The target was ATP synthase subunit delta from Lactobacillaceae.

Target sequence: MTKLAKSQVARRYGRAMFDAANEKQQLEPVYDELIQVQGVFQSVPNLGTVLTGAGLQNPEKEALLKPLLSSTSPLVHNFLQMLFDYGRLDDTVAIIDEFKRLYDEQNQTVYADVTTAVSLDETQKQRLADSIAKRVGAKTVHVNQIVNPDIIGGVIVNSNNTVIDGSIRTRLAHIRQSLTR

Starting minibinder: PSLRELAIILFMVLEILRAFSEALGITEEDLREWKAAIDAILARKGVSEEERRRLRREGKAAYPRRAFQ

Predicted complex (target, then binder):
């Protein structure tokens, strides 16, 4: 079997783990646990290579992995066992990085550039962030305010990861009316 | 990796698992089992108990150096 490129491995296995944890509604505890597991593998870069390579017999690798497996939740246990079985433990850090990327996306964190004619105070910024979050289904919105006195009658919202659509602008126009009341 | 390098890596991991023990729920029994597994591997490869003690000290020392690089 041809070993996949590192980026392909990370996307494939990271997505599979994310989907499994998401389906069981355990994303947050799995995320927290994977952070710690990643820390172990990062502190010894050769650990994944040793557990994947030919220098040890499989029962020896299993004995070394056992304490880590016994201390982790069933999902993370199964994840590590799968990576071991498929010879991917040397990709563990990259795979967990992809899980973290997907977690941030699912945790509904959005970065929005917001252009207004006048500067908003902190209370107005928070109300705007909350309103954007509800409209786009995000939990957290980070607003980068851009003041452009030349715009007339509007609030322009642009997310770094998405193009503003008409439904967002329409809903934000309603929000702008609320703020001026 | 050489047998010496393998031993140092495995003993360095022991110290790192100890450092993560509270966060991961790793017990002293788990750490003893890890050390026993290392000892069994190295004994099978012909490394004496005295040499294993020396290599363990080297692995422990290697962990602080890597952490600060």
């Amino acid at each position: 079997m041809t070993k996949l490129a590192k980026s392909q491995v990370a996307r494939r296995y990271g997505r599979a783990m994310f989907d499994a944890a998401n389906e069981k509604q355990q994303l947050e505890p799995v995320y927290d646990e994977l952070i710690q597991v990643q820390g172990v593998f990062q502190s010894v870069p050769n650990l994944g290579t040793v557990l994947t390579g030919a220098g040890l017999q499989n029962p020896e690798k299993e004995a070394l992995l056992k304490p880590l497996l016994s201390s982790t939740s069933p999902l993370v246990h199964n994840f590590l066992q799968m990576l071991f079985d498929y010879g991917r433990l040397d990709d563990t850090v990259a795979i967990i990085d992809e899980f973290k990327r997907l977690y941030d996306e699912q945790n509904q964190t959005v970065y929005a550039d917001v252009t207004t004619a006048v500067s908003l105070d902190e209370t107005q910024k928070q109300r705007l962030a909350d309103s954007i979050a509800k409209r786009v289904g995000a939990k957290t919105v980070h607003v980068n305010q851009i003041v452009n006195p030349d715009i007339i009658g509007g609030v322009i919202v642009n997310s770094n990861n998405t193009v503003i659509d008409g439904s967002i602008r329409t809903r934000l126009a309603h929000i702008r009316q609320s703020l001026t009341r | 990796p050489s047998l010496r390098e393998l031993a140092i890596i495995l003993f360095m991991v022991l110290e790192i698992l100890r450092a993560f023990s509270e966060a991961l729920g790793i017990t002293e029994e788990d750490l003893r089992e890890w050390k026993a597994a290392i000892d069994a591997i190295l004994a099978r490869k012909g490394v004496s108990e005295e040499e294993r003690r020396r290599l363990r000290r080297e692995g422990k020392a290697a962990y602080p150096r890597r952490a600060f690089q």

All structures and binding outcomes here were computed, not measured.

## Design 1: L17I

The starting binder was the first working design, and L17I replaced a leucine in its first helix that rested against target Val40. Relative to that design, the edit weakened the predicted association. No reliable pose emerged, but isoleucine's branching near the backbone may have fitted this helical site poorly. Leu17 stayed.

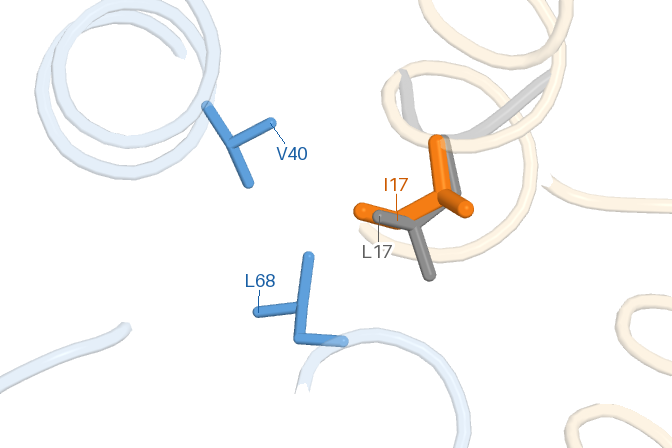
L17I beside target Val40 and Leu68, with the old side chain gray, the new one orange and target residues blue. Throughout, dashed lines are the polar contacts of just the one model drawn; a bond that most other predictions lack is treated as absent in the text.

## Design 2: F20L

F20L removed a helix 1 ring that lay across target Gln36, Gly39 and Val40. The edit seemed to leave predicted affinity about where it was. Leucine only grazed target Gln36 and Val40, so fuller coverage apparently added little in this background. Phe20 was kept.

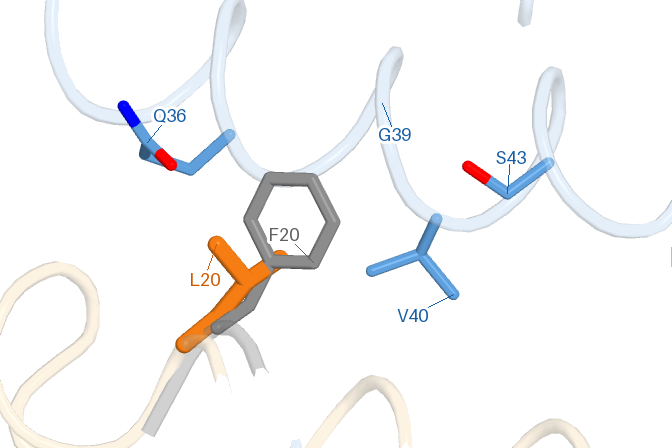
F20L with target Gln36, Gly39, Val40 and Ser43.

## Design 3: D30E

D30E lengthened a helix 2 aspartate that just reached target Pro67 and Ser70. So edited, the binder was expected to bind less strongly. Its placement was too uncertain for contacts to explain why, and Asp30 remained.

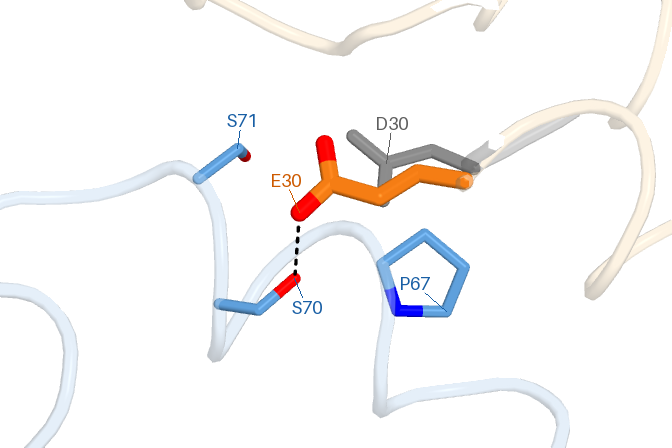
D30E near target Pro67, Ser70 and Ser71.

## Design 4: K45H

K45H replaced a helix 2 lysine that hydrogen-bonded to the backbone of Gly55, in a target loop. With histidine present, predicted binding appeared diminished. The pose was unresolved, though the shorter side chain plausibly could not reach that backbone. Lys45 was retained.

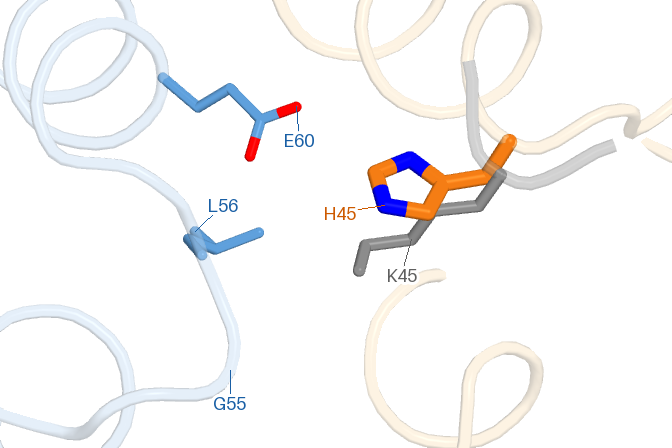
K45H with target Gly55, Leu56 and Glu60.

## Design 5: I41S

I41S changed a helix 2 isoleucine nestled among target Leu56, Glu60 and Leu64. The prediction: a far worse binder. No dependable complex was modelled, but a small polar serine would probably leave the two target leucines poorly covered. The edit was dropped.

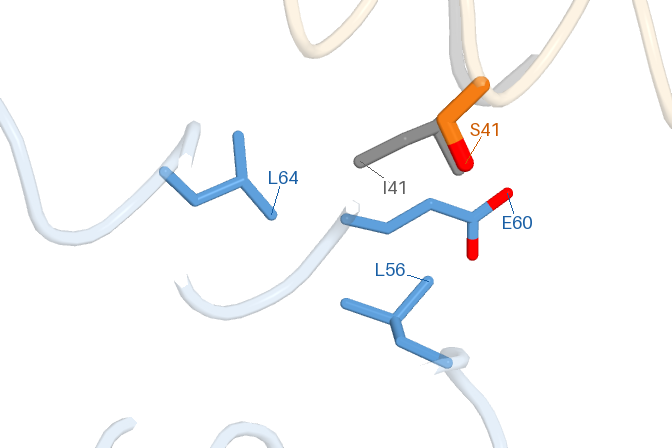
I41S among target Leu56, Glu60 and Leu64.

## Design 6: A23I

A23I enlarged a helix 1 alanine that sat against target Gln36. What it produced was much weaker predicted binding. Without a trustworthy pose, crowding of the target helix by the branched side chain was only a plausible explanation. Ala23 stayed.

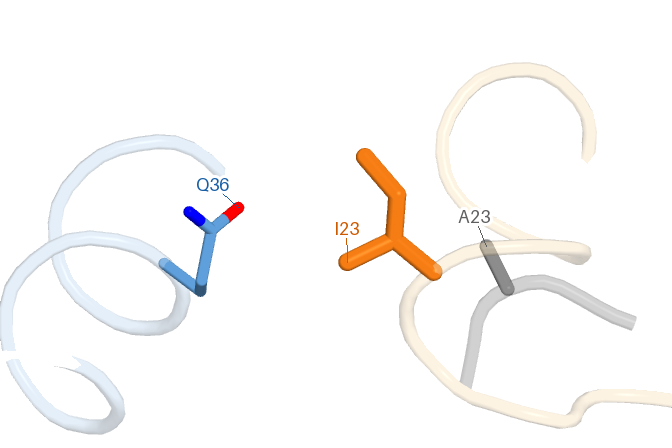
A23I beside target Gln36.

## Design 7: V13L

V13L extended a helix 1 valine that touched target Val44 and Leu47. Relative to the working design, it scarcely altered the predicted association. Leucine kept both contacts. Binder Leu17 reached target Pro67 and binder Trp34 hydrogen-bonded to the backbone of target Leu64, while binder Ala37 and Ile41 lost target Ala63 and Leu56, respectively. These shifts may have cancelled out, and the edit was not kept.

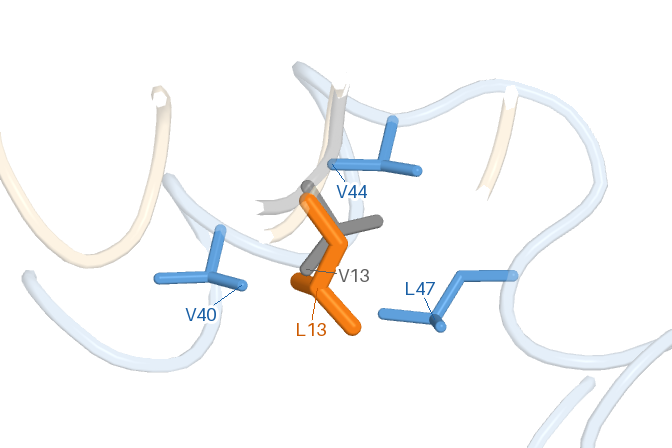
V13L with target Val40, Val44 and Leu47.

## Design 8: V13Y

V13Y put an aromatic ring in place of the same valine, next to target Val44 and Leu47. This seemed to leave predicted affinity higher, and the variant became the working design.

Tyrosine contacted target Val40, Val44, Leu47 and Leu64, and hydrogen-bonded to the Leu64 backbone. Contacts at binder Leu17, Ala37 and Ile41 shifted as they had with V13L, so the advantage probably came from tyrosine itself, whose ring could span more hydrophobic surface while presenting a hydroxyl to the backbone.

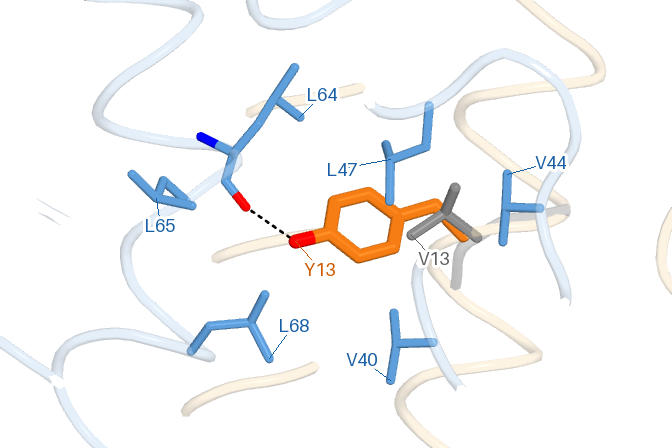
V13Y among target Val40, Val44, Leu47, Leu64, Leu65 and Leu68.

## Design 9: F68R

F68R placed a charge in the binder's C-terminal loop, where phenylalanine had no stable target contact. With this edit, the binder was expected to bind about as strongly. Arginine found no lasting partner either, which likely explained the result. Binder Phe68 stayed.

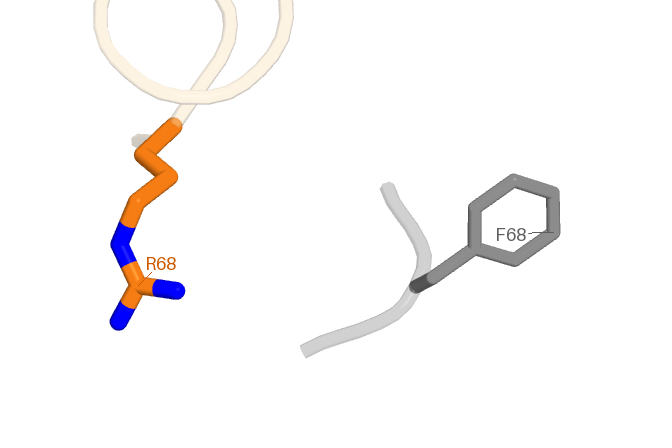
F68R, with the old binder overlaid on the new pose and no target residue close enough to draw.

## Design 10: I9A

I9A trimmed a helix 1 isoleucine that leaned on target Val50. In its presence, modelled binding appeared diminished. Alanine only brushed target Val44, suggesting that a larger hydrophobic side chain was needed to reach target Val50. Ile9 was retained.

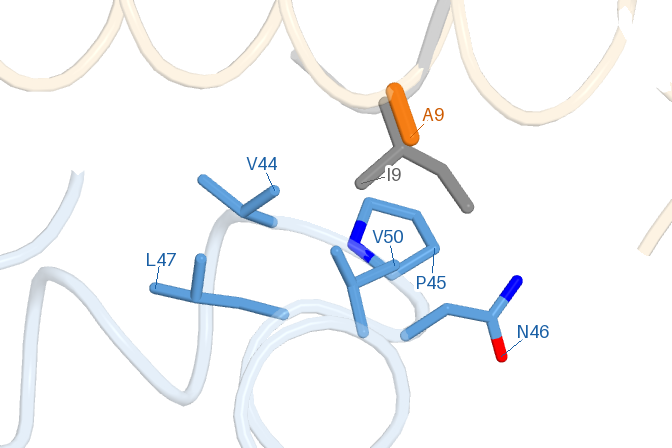
I9A with target Val44, Pro45, Asn46, Leu47 and Val50.

## Design 11: I16A

I16A shortened a helix 1 isoleucine that met target Val40, Ser43 and Val44. The computed result: a far better binder, carried forward as V13Y+I16A.

Alanine kept only the contact with target Val40, but Tyr63 in the binder's loop now lay against target Ser43 and hydrogen-bonded to it. Isoleucine may have been too bulky here, and removing that bulk perhaps eased the fit and let the loop approach.

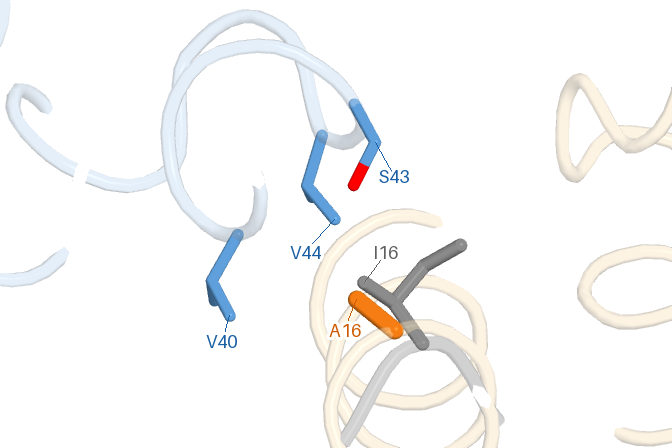
I16A facing target Val40, Ser43 and Val44.

## Design 12: F20L

F20L was applied to the new working design, where the ring still covered target Gln36, Gly39 and Val40. What it produced was weaker predicted binding, so Phe20 stayed. Leucine held target Gln36 and Val40 but missed Gly39. Target Ser43 also lost its hydrogen bond with binder Tyr63 and its contact with binder Phe68. Since this edit had been neutral earlier, the ring perhaps mattered more once the loop lay nearby.

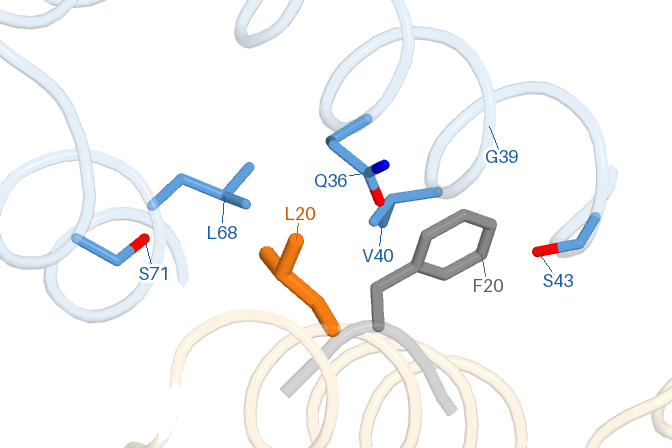
F20L with target Gln36, Gly39, Val40, Ser43, Leu68 and Ser71.

## Design 13: P64E

P64E replaced a binder loop proline that touched target Ser43. Relative to the working design, the modelled association was essentially unaltered. Glutamate made no persistent contact, and target Ser43 lost the hydrogen bond from binder Tyr63 and the contact from binder Phe68. Binder Arg66 possibly compensated by meeting target Pro45 and hydrogen-bonding to the backbone of target Gln42. Pro64 remained.

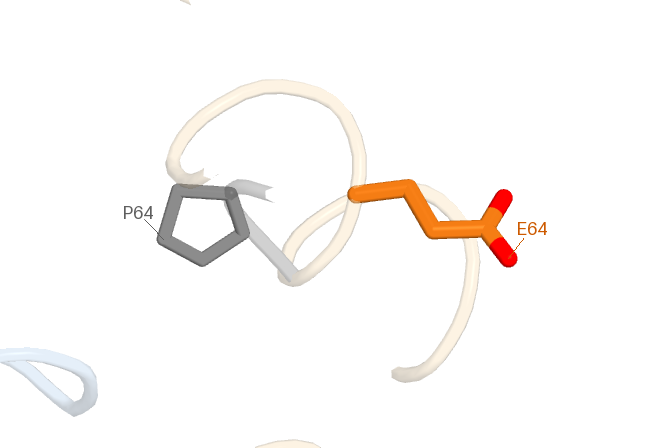
P64E, with the old binder overlaid on the new pose and no target residue within drawing range.

## Design 14: F68D

F68D substituted an acid for the binder's loop phenylalanine, which by now rested on target Ser43. Predicted affinity seemed to stay where it was. Aspartate did not engage the target consistently, suggesting that the ring's contact had been worth little. The edit was not adopted.

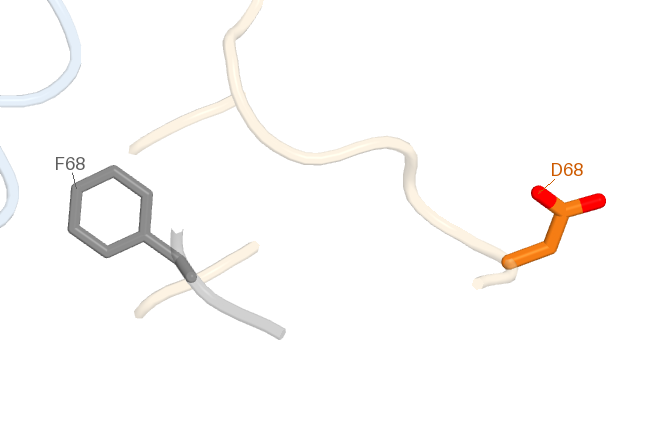
F68D, with the old binder superimposed on the new pose and no target residue near enough to show.

## Design 15: W34L

W34L exchanged a helix 2 tryptophan that lay against target Leu64 and Pro67. So edited, the binder was predicted to bind more strongly, and W34L joined the working design.

Leucine retained only target Leu64. Elsewhere, the backbone of binder Leu24 gained a hydrogen bond to target Ser71, while binder Ala16 eased away from target Val40. The smaller hydrophobic side chain may have let the helices settle more comfortably on the target.

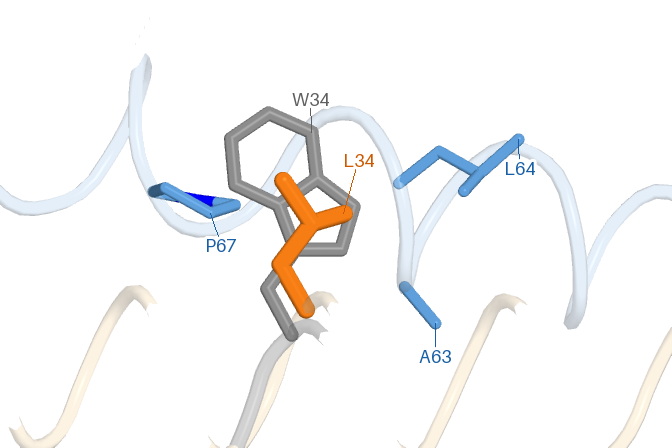
W34L beside target Ala63, Leu64 and Pro67.

## Design 16: D30E

D30E again lengthened the helix 2 aspartate, which still only skimmed target Pro67 and Ser70. With glutamate present, predicted binding appeared unaffected. It hydrogen-bonded to target Ser70, but the bond between binder Leu24 and target Ser71 disappeared, possibly an even trade. The earlier penalty apparently depended on the surrounding sequence. Asp30 was kept.

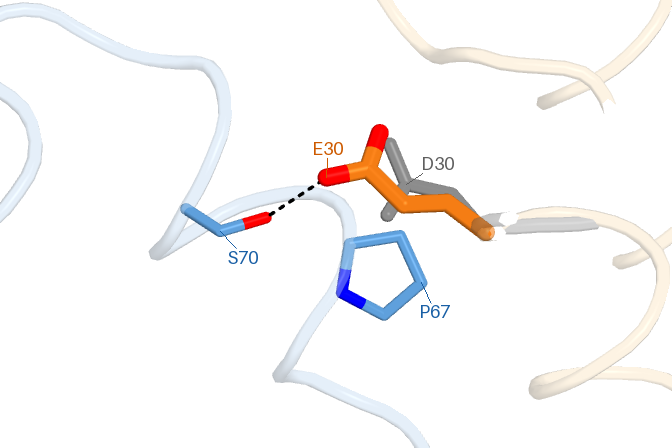
D30E near target Pro67 and Ser70.

## Design 17: P64L

P64L swapped leucine for the binder loop proline touching target Ser43. The prediction: no real change in binding. Leucine had no settled contact, and binder Tyr63 lost its hydrogen bond to target Ser43. Binder Leu34 and Arg66 reached target Pro67 and Pro45, respectively, perhaps offsetting the losses. Pro64 stayed.

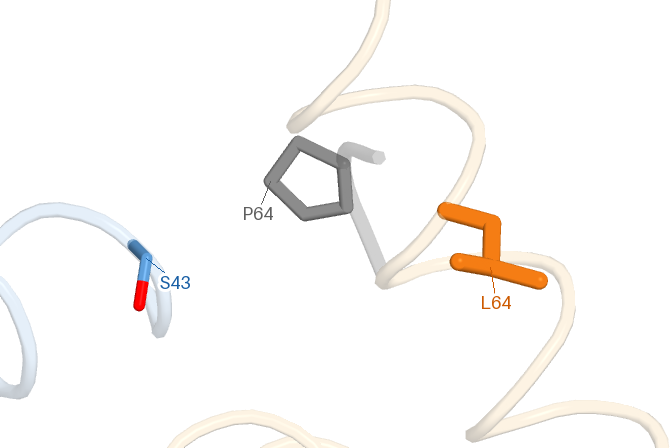
P64L near target Ser43.

## Design 18: A16S

A16S added a hydroxyl to the helix 1 alanine, then in only glancing contact with target Val40, Ser43 and Val44. What it produced was essentially unaltered predicted binding. The new serine hydrogen-bonded to target Ser43, while binder Tyr63 lost its bond to that residue. Small size seemed to matter more here than polarity, and Ala16 was retained.

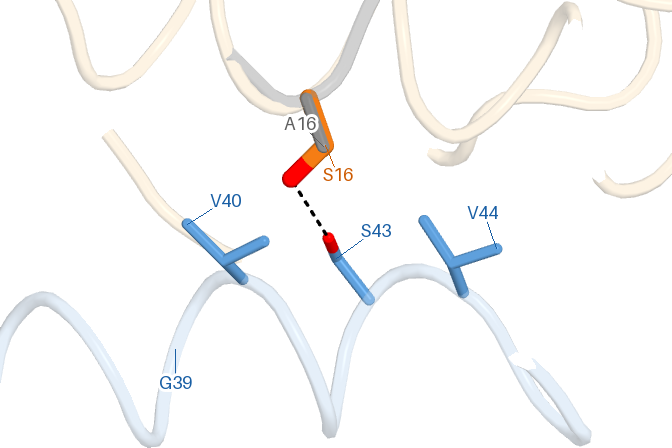
A16S with target Gly39, Val40, Ser43 and Val44.

## The overall best design

V13Y+I16A+W34L was the best design, predicted to bind far better than the start.

Final sequence: PSLRELAIILFMYLEALRAFSEALGITEEDLRELKAAIDAILARKGVSEEERRRLRREGKAAYPRRAFQ

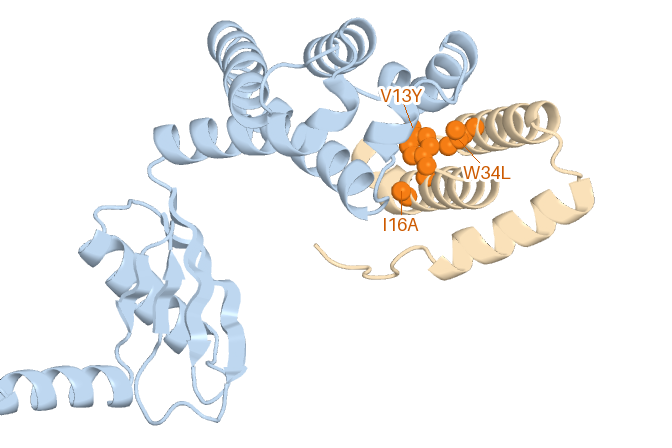
The final complex, with the target pale blue, the binder pale orange and the side chains of V13Y+I16A+W34L as orange spheres.

## What the predictions favored

The predictions favored two binder helices covering the hydrophobic surface formed by target Val40, Val44, Leu47, Val50, Leu56 and Leu64. On helix 1, they preferred Tyr13, which combined broad packing with a backbone hydrogen bond, alongside hydrophobic Ile9, Leu17 and, in the later background, Phe20. Binder position 16 did best with a small side chain, alanine or serine, and position 23 with alanine. Binder Leu6, Leu10, Met12 and Leu24 also touched the target but were never varied.

On helix 2, the predictions favored leucine over tryptophan at position 34, hydrophobic Ile41, and Lys45 reaching the backbone of target Gly55. Binder Glu33 and Arg44 formed modelled salt bridges with target Lys66 and Glu60, respectively, though their value went untested. Binder loop positions 64 and 68 tolerated every replacement tried.

The binder changes most clearly disfavored were isoleucine at position 16 or 23 and serine at 41, followed by alanine at 9, isoleucine at 17 and histidine at 45. F20L and D30E never helped, and each lowered predicted binding in one background.